A nanobody against the helical face of AriR

The site on AriR posed a problem of mixed chemistry: aliphatic and aromatic side chains lay across several helices, interspersed with polar groups and accompanied by acidic residues in the loops. A binder had to cover the greasy surface without stranding polar atoms away from water. AriR is a regulator of biofilm formation and acid resistance in Enterobacteriaceae, and the binder was a nanobody (VHH).

Target sequence: MLEDTTIHNAITDKALSSYFRSSGNLLEEESAVLGQAVTNLMLSGDNVNNKNIILSLIHSLETTSDILKADVIRKTLEIVLRYTADDM

Starting nanobody: QVQLVESGGGSVQAGGSLRLSCAASGSSLSSYITAWFRQAPGKGREGVAVILGRPTVNDAVKGRFTISQDNAKNTLYLQMNSLKPEDTAMYYCAAMKLRTTGGGIVVELSEEYWGQGTQVTVSS

Co-folded model of the target and the binder:
Amino acid sequence: MLEDTTIHNAITDKALSSYFRSSGNLLEEESAVLGQAVTNLMLSGDNVNNKNIILSLIHSLETTSDILKADVIRKTLEIVLRYTADDM
Amino acid sequence: QVQLVESGGGSVQAGGSLRLSCAASGSSLSSYITAWFRQAPGKGREGVAVILGRPTVNDAVKGRFTISQDNAKNTLYLQMNSLKPEDTAMYYCAAMKLRTTGGGIVVELSEEYWGQGTQVTVSS
């Protein structure tokens, strides 16, 4: 049973990384946006979890005036929301 | 489990350079998010630089500090150039893991490991 917990963490890390990598160039910008949101939370000392990532992405979307950048942020938000809903 | 030991701190004049090292044992750093944090007296802890796929530094040190990692030596580095008195702080190395919960993909920190810190003092 202890190995099930370790396997879950490893599978999730691989699945998330594989999801973004297997999407090729279409999701390269989205994976960078997600990584930056996580990085920004760490740099500010906030807890890293899907709730705070969603709040961070919403704030970025509200403050961005670049239509192309906003589309990337919006798509990233949709990906995180999809997996957060499954976990909640 | 990973144990982290920082070194390379010290006193330096403004404009000088220091290179901090964080030697890890017990596990490979390649499986962790790695970072440098700092805390000045009477202030909260702030992130300095993070490696999550790519290195990113805090805007306050952009262009002056560089984070890097040597997986063969299992060591994380912080190159600090053009040091200012405001960089005076205790510097901590950290290693962190992501995990999932439930039946989906969720990004959360599940483990945090910290070194004891190394002091950097920059005088005018």
């Amino acid at each position: 049973m202890l190995e099930d917990t370790t396997i879950h963490n490893a599978i999730t890390d691989k699945a998330l990384s594989s999801y973004f990598r297997s999407s090729g160039n279409l999701l390269e910008e989205e994976s960078a946006v997600l990584g930056q949101a996580v990085t920004n939370l760490m740099l500010s000392g906030d807890n890293v979890n899907n709730k705070n990532i969603i709040l961070s992405l919403i704030h970025s979307l509200e403050t961005t005036s670049d239509i192309l950048k906003a589309d990337v942020i919006r798509k990233t938000l949709e990906i995180v929301l999809r997996y957060t809903a499954d976990d909640m | 489990q990973v144990q982290l030991v920082e070194s390379g701190g010290g006193s330096v004049q403004a404009g000088g350079s220091l290179r901090l090292s964080c030697a890890a044992s017990g596990s490979s750093l390649s499986s962790y998010i790695t970072a440098w944090f700092r805390q000045a007296p009477g202030k909260g802890r702030e992130g300095v630089a993070v490696i999550l796929g790519r290195p990113t530094v805090n805007d306050a040190v952009k262009g002056r500090f560089t984070i890097s990692q040597d997986n063969a030596k299992n060591t994380l580095y912080l190159q600090m150039n053009s040091l200012k008195p405001e960089d005076t702080a205790m510097y901590y190395c950290a290693a962190m893991k992501l995990r999932t919960t439930g039946g989906g993909i969720v990004v959360e920190l599940s483990e945090e490991y910290w070194g004891q810190g190394t002091q950097v003092t920059v005088s005018s």

All structures were predicted, and every verdict on binding was computed from their interfaces rather than measured. Residues are numbered sequentially along each chain, not by an antibody scheme, and belong to the nanobody unless marked as the target's. Each variant was made from, and compared with, the incumbent, the best design up to that point.

1. I105V, in CDR3, was predicted to strengthen binding. Isoleucine had rested against target Y83. In a shifted pose, valine reached target L26 and I79 as well, and its backbone hydrogen-bonded to target N50. Elsewhere, I33 met target Y19, R54 formed a salt bridge with target D13, and N58 bonded to the backbone of target L43, although L52 left target G35. Trimming one carbon may have let the loop settle into a better seat. This variant became the incumbent.

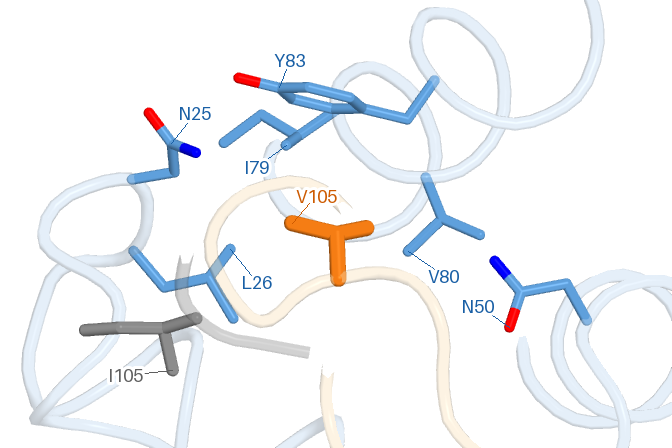
I105V near target L26, N50, I79 and Y83, with the old binder laid onto the new pose, the old side chain gray, the new one orange and target residues blue. Throughout, dashed lines are the polar contacts of just the one model drawn; the discussion ignores those that don't recur across predictions.

2. With R54K+V106Q, computed binding went down. In CDR2, arginine had paired with target D13, hydrogen-bonded to target Q36 and lain against target L16, whereas lysine only grazed target L2 and Q36. Position 106 in CDR3 stayed peripheral, and the pose moved. Lysine keeps the charge but lacks arginine's broad hydrogen-bonding head, a plausible cause that could not be separated from V106Q. Neither mutation was kept.

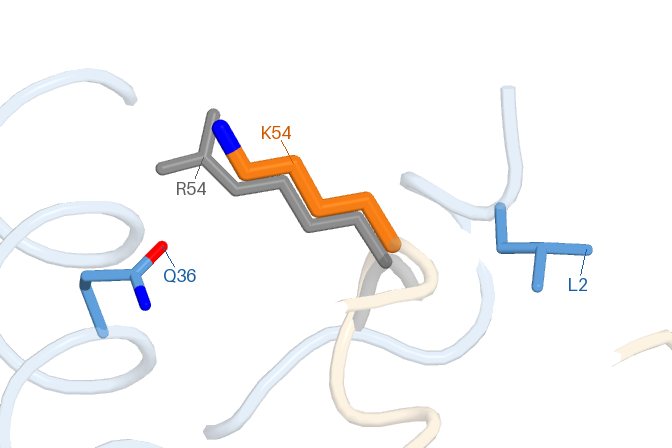
R54K beside target L2 and Q36, with the old binder superposed on the new pose.

3. M96W+G104L, both in CDR3, was predicted to be harmful. Tryptophan retained methionine's contact with target M42, but leucine found no stable partner where glycine had brushed target F20 and S23. As the nanobody moved, I33 lost target Y19, V107 lost target F20, and the G103 backbone lost its hydrogen bond to target N25. Either increase in bulk could have disturbed the loop, and the pair was dropped.

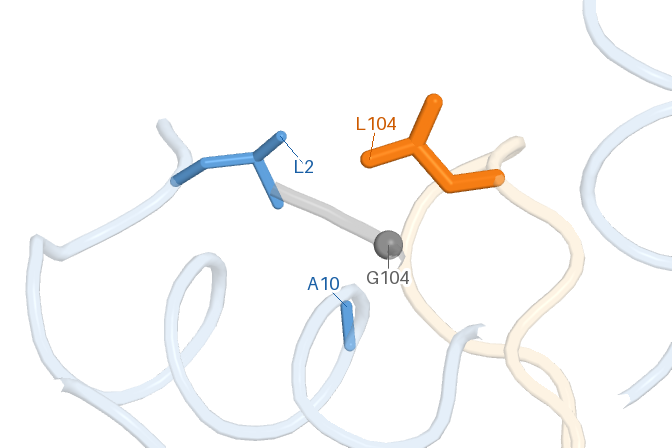
G104L with target L2 and A10, the old binder overlaid on the new pose.

4. The CDR2 variant L52N was predicted to bind far worse. Leucine had nestled against target Y19 and V38, and asparagine traded those contacts for a hydrogen bond to target T39. The pose changed, separating I33 from target Y19 and R54 from target D13. An amide of similar size was apparently a poor substitute for hydrocarbon on this nonpolar patch, and leucine stayed.

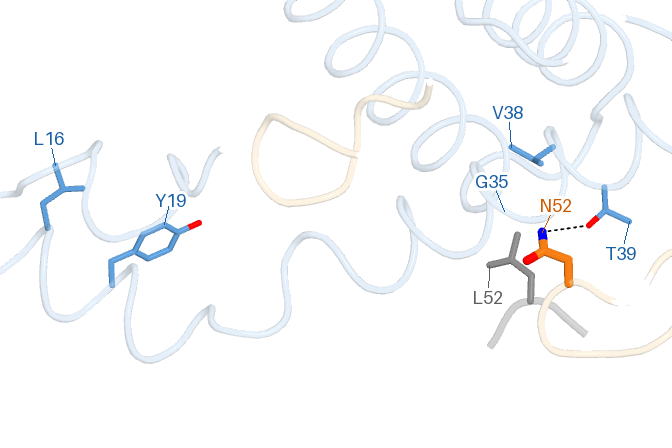
L52N among target Y19, G35, V38 and T39.

5. L52W was predicted to be strongly deleterious. The indole spread over target I7, A10, I11, L34, G35 and V38 and hydrogen-bonded to the backbone of target I7. These contacts came in a different pose, however, in which positions 33 and 52 lost target Y19, L98 lost target F20, and the R54 salt bridge opened. The large ring seemed to fit only at its neighbors' expense, and the incumbent stood.

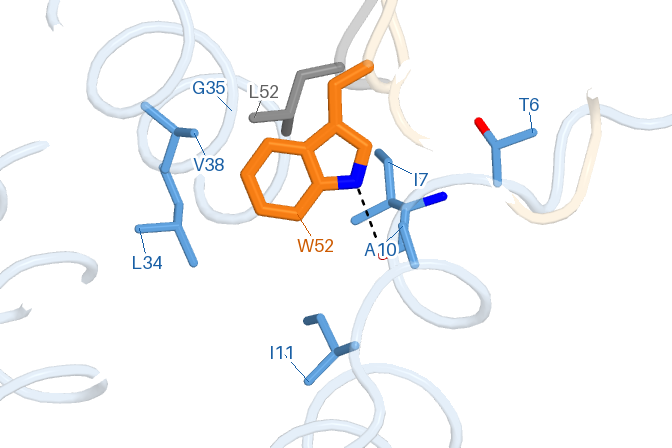
L52W with target I7, A10, I11, L34 and V38, the old binder laid onto the new pose.

6. L52Y+E108F was predicted to weaken binding. Tyrosine lay against target A10, G35 and V38 but gave up target Y19, while position 108 in CDR3 merely skimmed target V48 before and after. The pose shifted, with the same losses at I33, R54 and L98 as under L52W. That resemblance suggested trouble from the ring at 52, though E108F was not tested alone. Both were discarded.

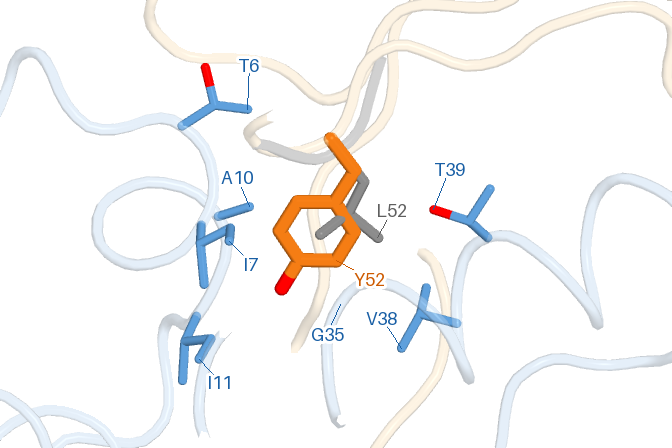
L52Y near target A10, G35 and V38, with the old binder superposed on the new pose.

7. M96W by itself was predicted to be neutral. Tryptophan kept target M42 and added target V48, which L98 also reached, while hydrogen bonds from N58 and G103 to the target disappeared. Gains and losses may have cancelled. Since the ring was tolerated here, the decline in variant 3 probably involved G104L, alone or in combination. The incumbent kept its methionine.

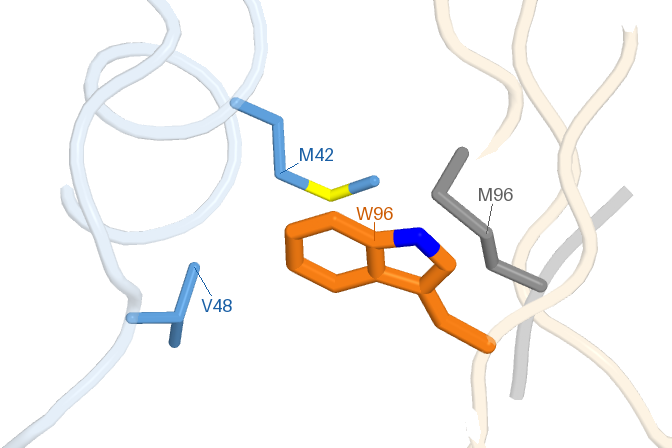
M96W beside target M42 and V48.

8. V57T, in CDR2, left computed binding about the same. Valine and the similarly shaped threonine both made only glancing contact with target L43, so the added hydroxyl presumably had little to gain or disrupt. The bond from N58 to the backbone of target L43 again vanished without evident cost. The mutation was not carried forward.

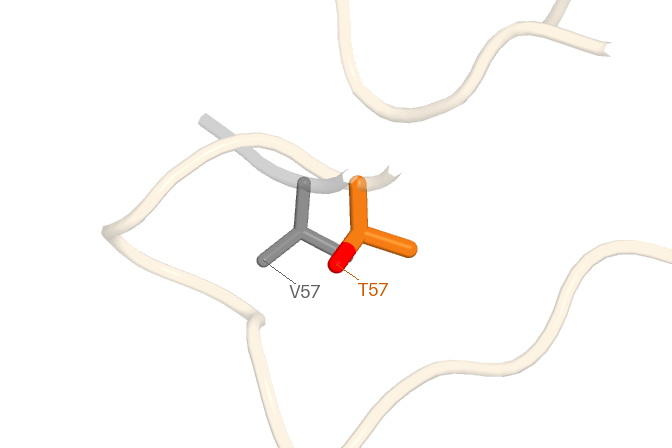
V57T, with no target residue near enough to be drawn.

9. With G104D+L109V, both in CDR3, computed binding went up. Aspartate leaned on target Y83, whereas glycine had only brushed target F20 and S23. Position 109 exchanged a faint contact with target M42 for one with target V48. Packing also grew elsewhere: framework F37 met target M42, L52 regained target G35, and L98 reached target V48. The pair may have improved the fit of the whole loop, but neither mutation could be credited separately. Both joined I105V in the new incumbent.

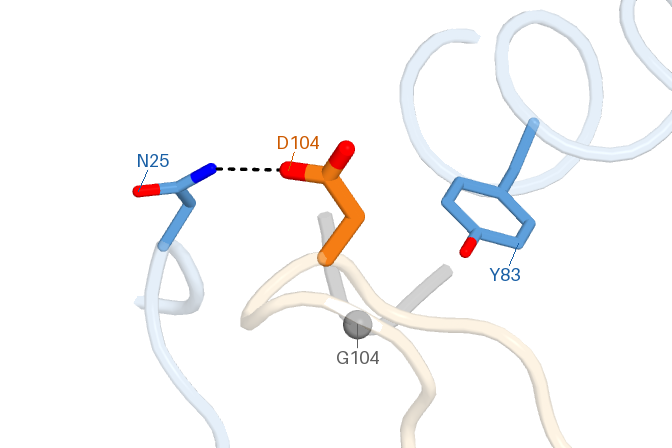
G104D near target N25 and Y83, with the old binder overlaid on the new pose.

10. I33L, in CDR1, was predicted to weaken binding greatly. Isoleucine had bridged target Y19 and M42, and leucine held only the methionine. The two are isomers, so the result pointed to shape, with isoleucine's branch near the backbone perhaps needed to meet the tyrosine. The modest change in contacts did not fully explain so large a drop. Isoleucine was retained.

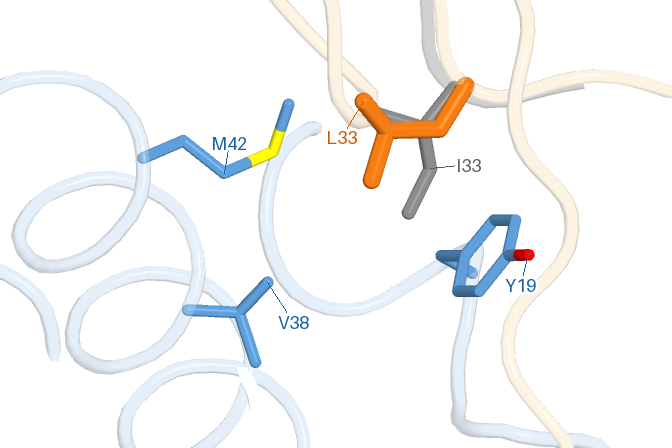
I33L with target Y19, V38 and M42.

11. V57F was predicted to be harmless, though no improvement. The ring reached target E3, where valine had scarcely met target L43. V50 gained target T39 and G47 gained a backbone hydrogen bond with target M42, while N58 lost its bond to target L43. Together with V57T, this suggested a permissive position at the edge of the interface. The incumbent was unchanged.

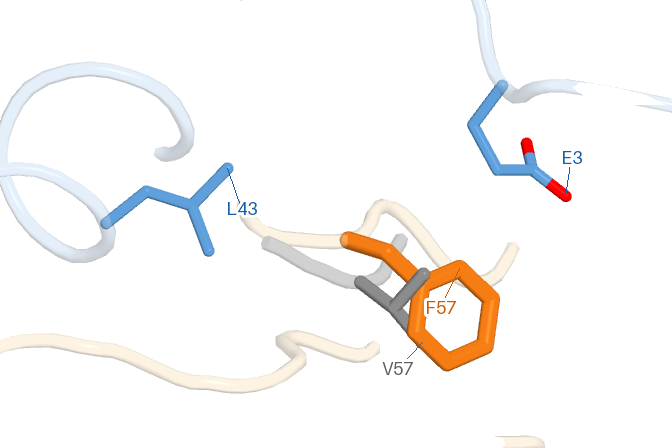
V57F beside target E3 and L43.

12. Computed binding went down sharply with G53V, in CDR2. Glycine had sat lightly by target A15 and S18, but valine ended up against target A32 and G35 in an altered pose. Both I33 and L52 came off target Y19, and R54 parted from target D13. The original arrangement probably lacked room for a branched side chain, or needed a backbone conformation that favors glycine, which was kept.

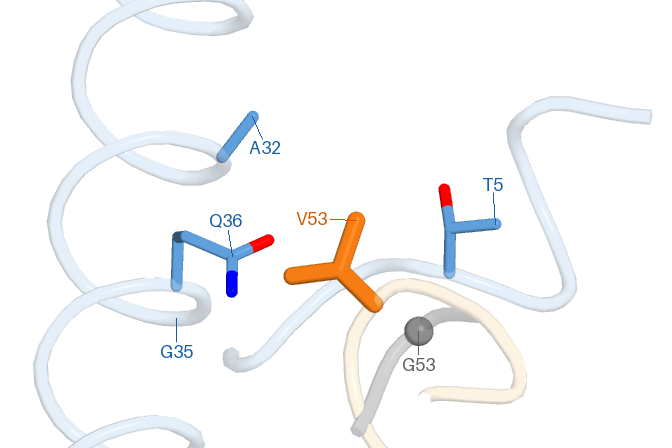
G53V near target A32, G35 and Q36, with the old binder laid onto the new pose.

13. T56Y, also in CDR2, was predicted to be very harmful. Tyrosine preserved threonine's contact with target T39, reached target L16 and hydrogen-bonded to target D13. Those new partners already served R54, which lost its hydrogen bond to target Q36. F37 also left target M42, and L52 left target G35. The ring may have crowded a region that arginine used better, and the variant was set aside.

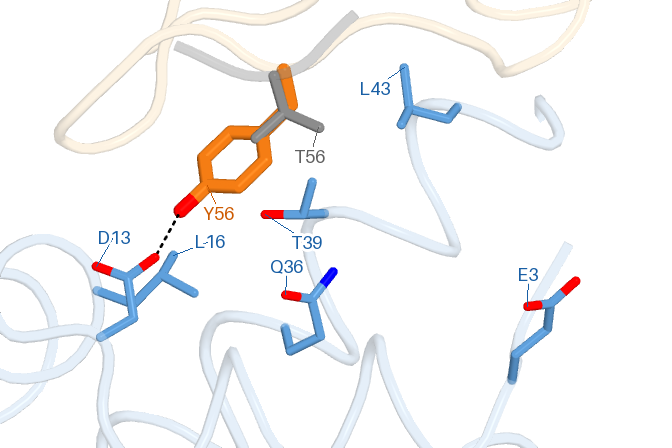
T56Y among target D13, L16, Q36 and T39.

14. The CDR3 variant G102T was predicted to bind worse. Neither residue had a persistent contact with the target, yet the pose shifted and R54 lost both target A15 and its salt bridge to target D13. Local contacts offered no explanation, although an indirect effect through reduced loop flexibility was possible. Glycine remained.

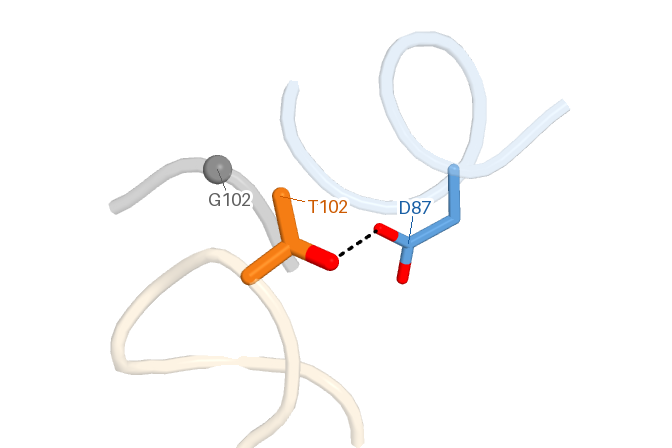
G102T shown with target D87.

15. L52V+V105Y was predicted to be highly deleterious. The shorter residue at 52 kept target G35 and V38 but exchanged target Y19 for I7. Tyrosine at 105 lay on target Y83 and T84, away from the target L26 and I79 patch that valine had occupied. In the shifted pose, G47 lost its backbone bond with target L43, and I33 and R54 lost partners too. Either size mismatch could have been responsible, and neither mutation was adopted.

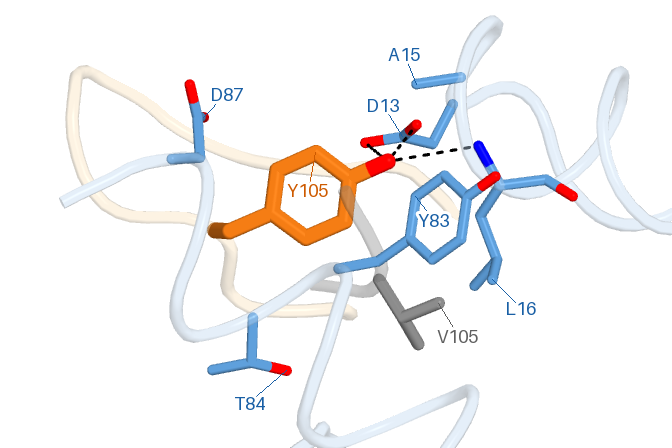
V105Y near target Y83, T84 and D87, with the old binder superposed on the new pose.

16. With I33R+N58V, the nanobody was predicted to bind much worse. No reliable model of the complex emerged, so the new contacts could not be read. In the incumbent, I33 had touched target Y19 and M42, and N58 had bonded to the backbone of target L43. Placing a charge on that nonpolar surface seemed the likelier problem, since the N58 bond had been dispensable before, but this variant did not isolate it. The incumbent stood.

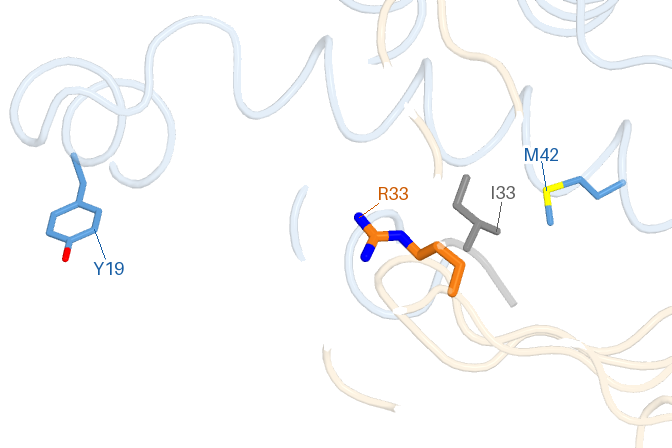
I33R shown with target Y19 and M42.

17. D59S, in CDR2, was predicted to be neutral. Neither aspartate nor serine engaged the target consistently, so removing the negative charge probably mattered little to the interface. The mutation was not retained.

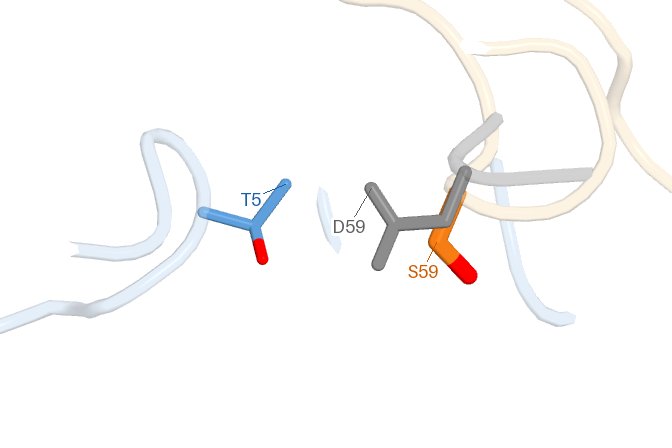
D59S shown with target T5.

18. L52N, now made on the incumbent carrying G104D+L109V, was predicted to weaken binding. Asparagine hydrogen-bonded to target T39 and the backbone of target G35, but surrendered leucine's packing against target Y19 and V38, and R54 lost target A15. The pose held this time, and the penalty was milder than in variant 4. Even so, polar bonds again appeared unable to repay the lost nonpolar contact, and leucine stayed.

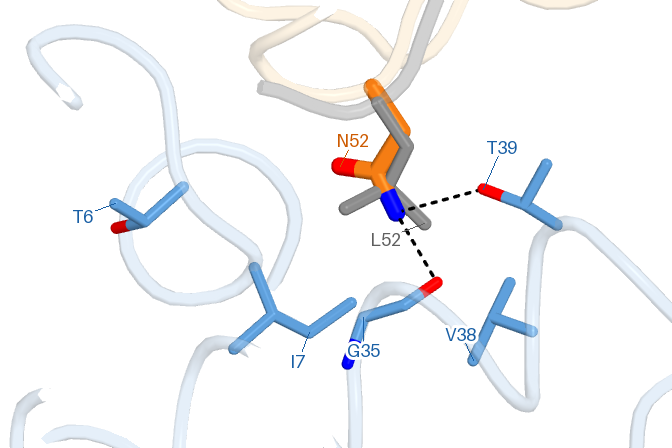
L52N near target G35, V38 and T39, with the old binder overlaid on the new pose.

19. I33V+R54E sent computed binding far down. Valine held target M42 but fell short of target Y19. Arginine had formed salt bridges with target E3 and D13, lain along target A15 and L16, and hydrogen-bonded to target Q36, whereas glutamate only grazed target T12 in a shifted pose. Charge repulsion and reduced packing were both plausible, in unknown shares. The pair was rejected.

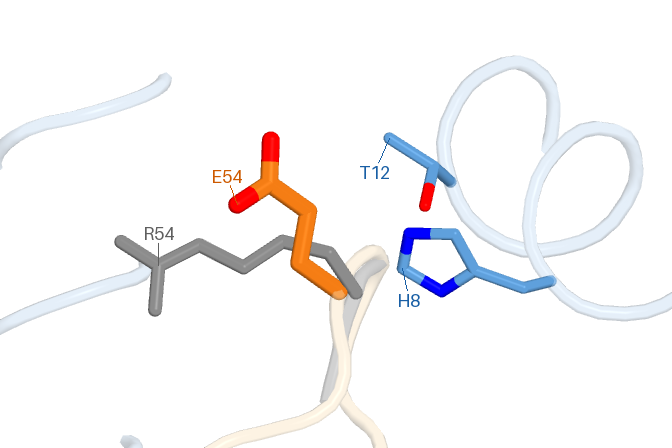
R54E near target H8 and T12, with the old binder laid onto the new pose.

The best design overall was variant 9, which carried G104D+I105V+L109V. It was predicted to bind far better than the start, and its modelled interface was of moderate confidence.

Final nanobody: QVQLVESGGGSVQAGGSLRLSCAASGSSLSSYITAWFRQAPGKGREGVAVILGRPTVNDAVKGRFTISQDNAKNTLYLQMNSLKPEDTAMYYCAAMKLRTTGGDVVVEVSEEYWGQGTQVTVSS

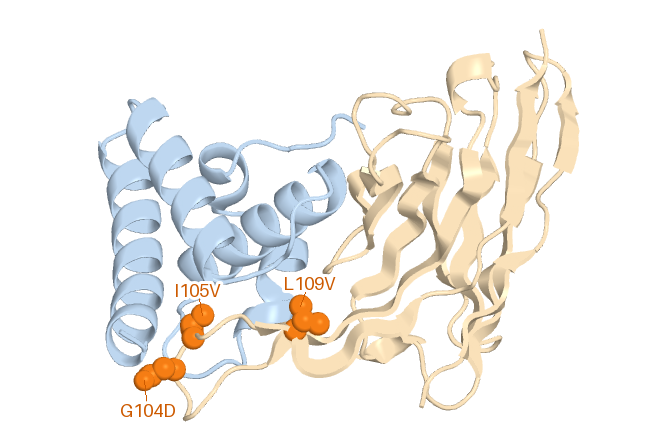
The whole final complex, with the target pale blue, the binder pale orange and the side chains that differ from the start as orange spheres.

The predictions favored a closely fitted aliphatic core: isoleucine at 33 across target Y19 and M42, and leucine at 52 against target Y19, G35 and V38. Every variant that replaced either was predicted to bind worse, and loss of contact with target Y19 was a recurring sign of trouble. F37, V50, M96 and L98 extended this nonpolar surface. Beside it, the models favored arginine at 54, facing the target's acidic E3 and D13, with glycine at 53 and a compact threonine at 56.

In CDR3, the predictions favored a small branched valine at 105 against target L26 and I79, glycine at 102, and D104 with V109 as a pair, while V107 covered target L34 and I53. Positions 57, 59 and 96 accepted the substitutions tried without predicted gain. The changes to avoid were aromatic or polar residues at 52, reshaping or charging 33, replacing the arginine at 54, and added bulk at 53, 56 or 102. New contacts at a mutated residue brought no predicted benefit when they came at the cost of the packing around target Y19 or the polar network of R54.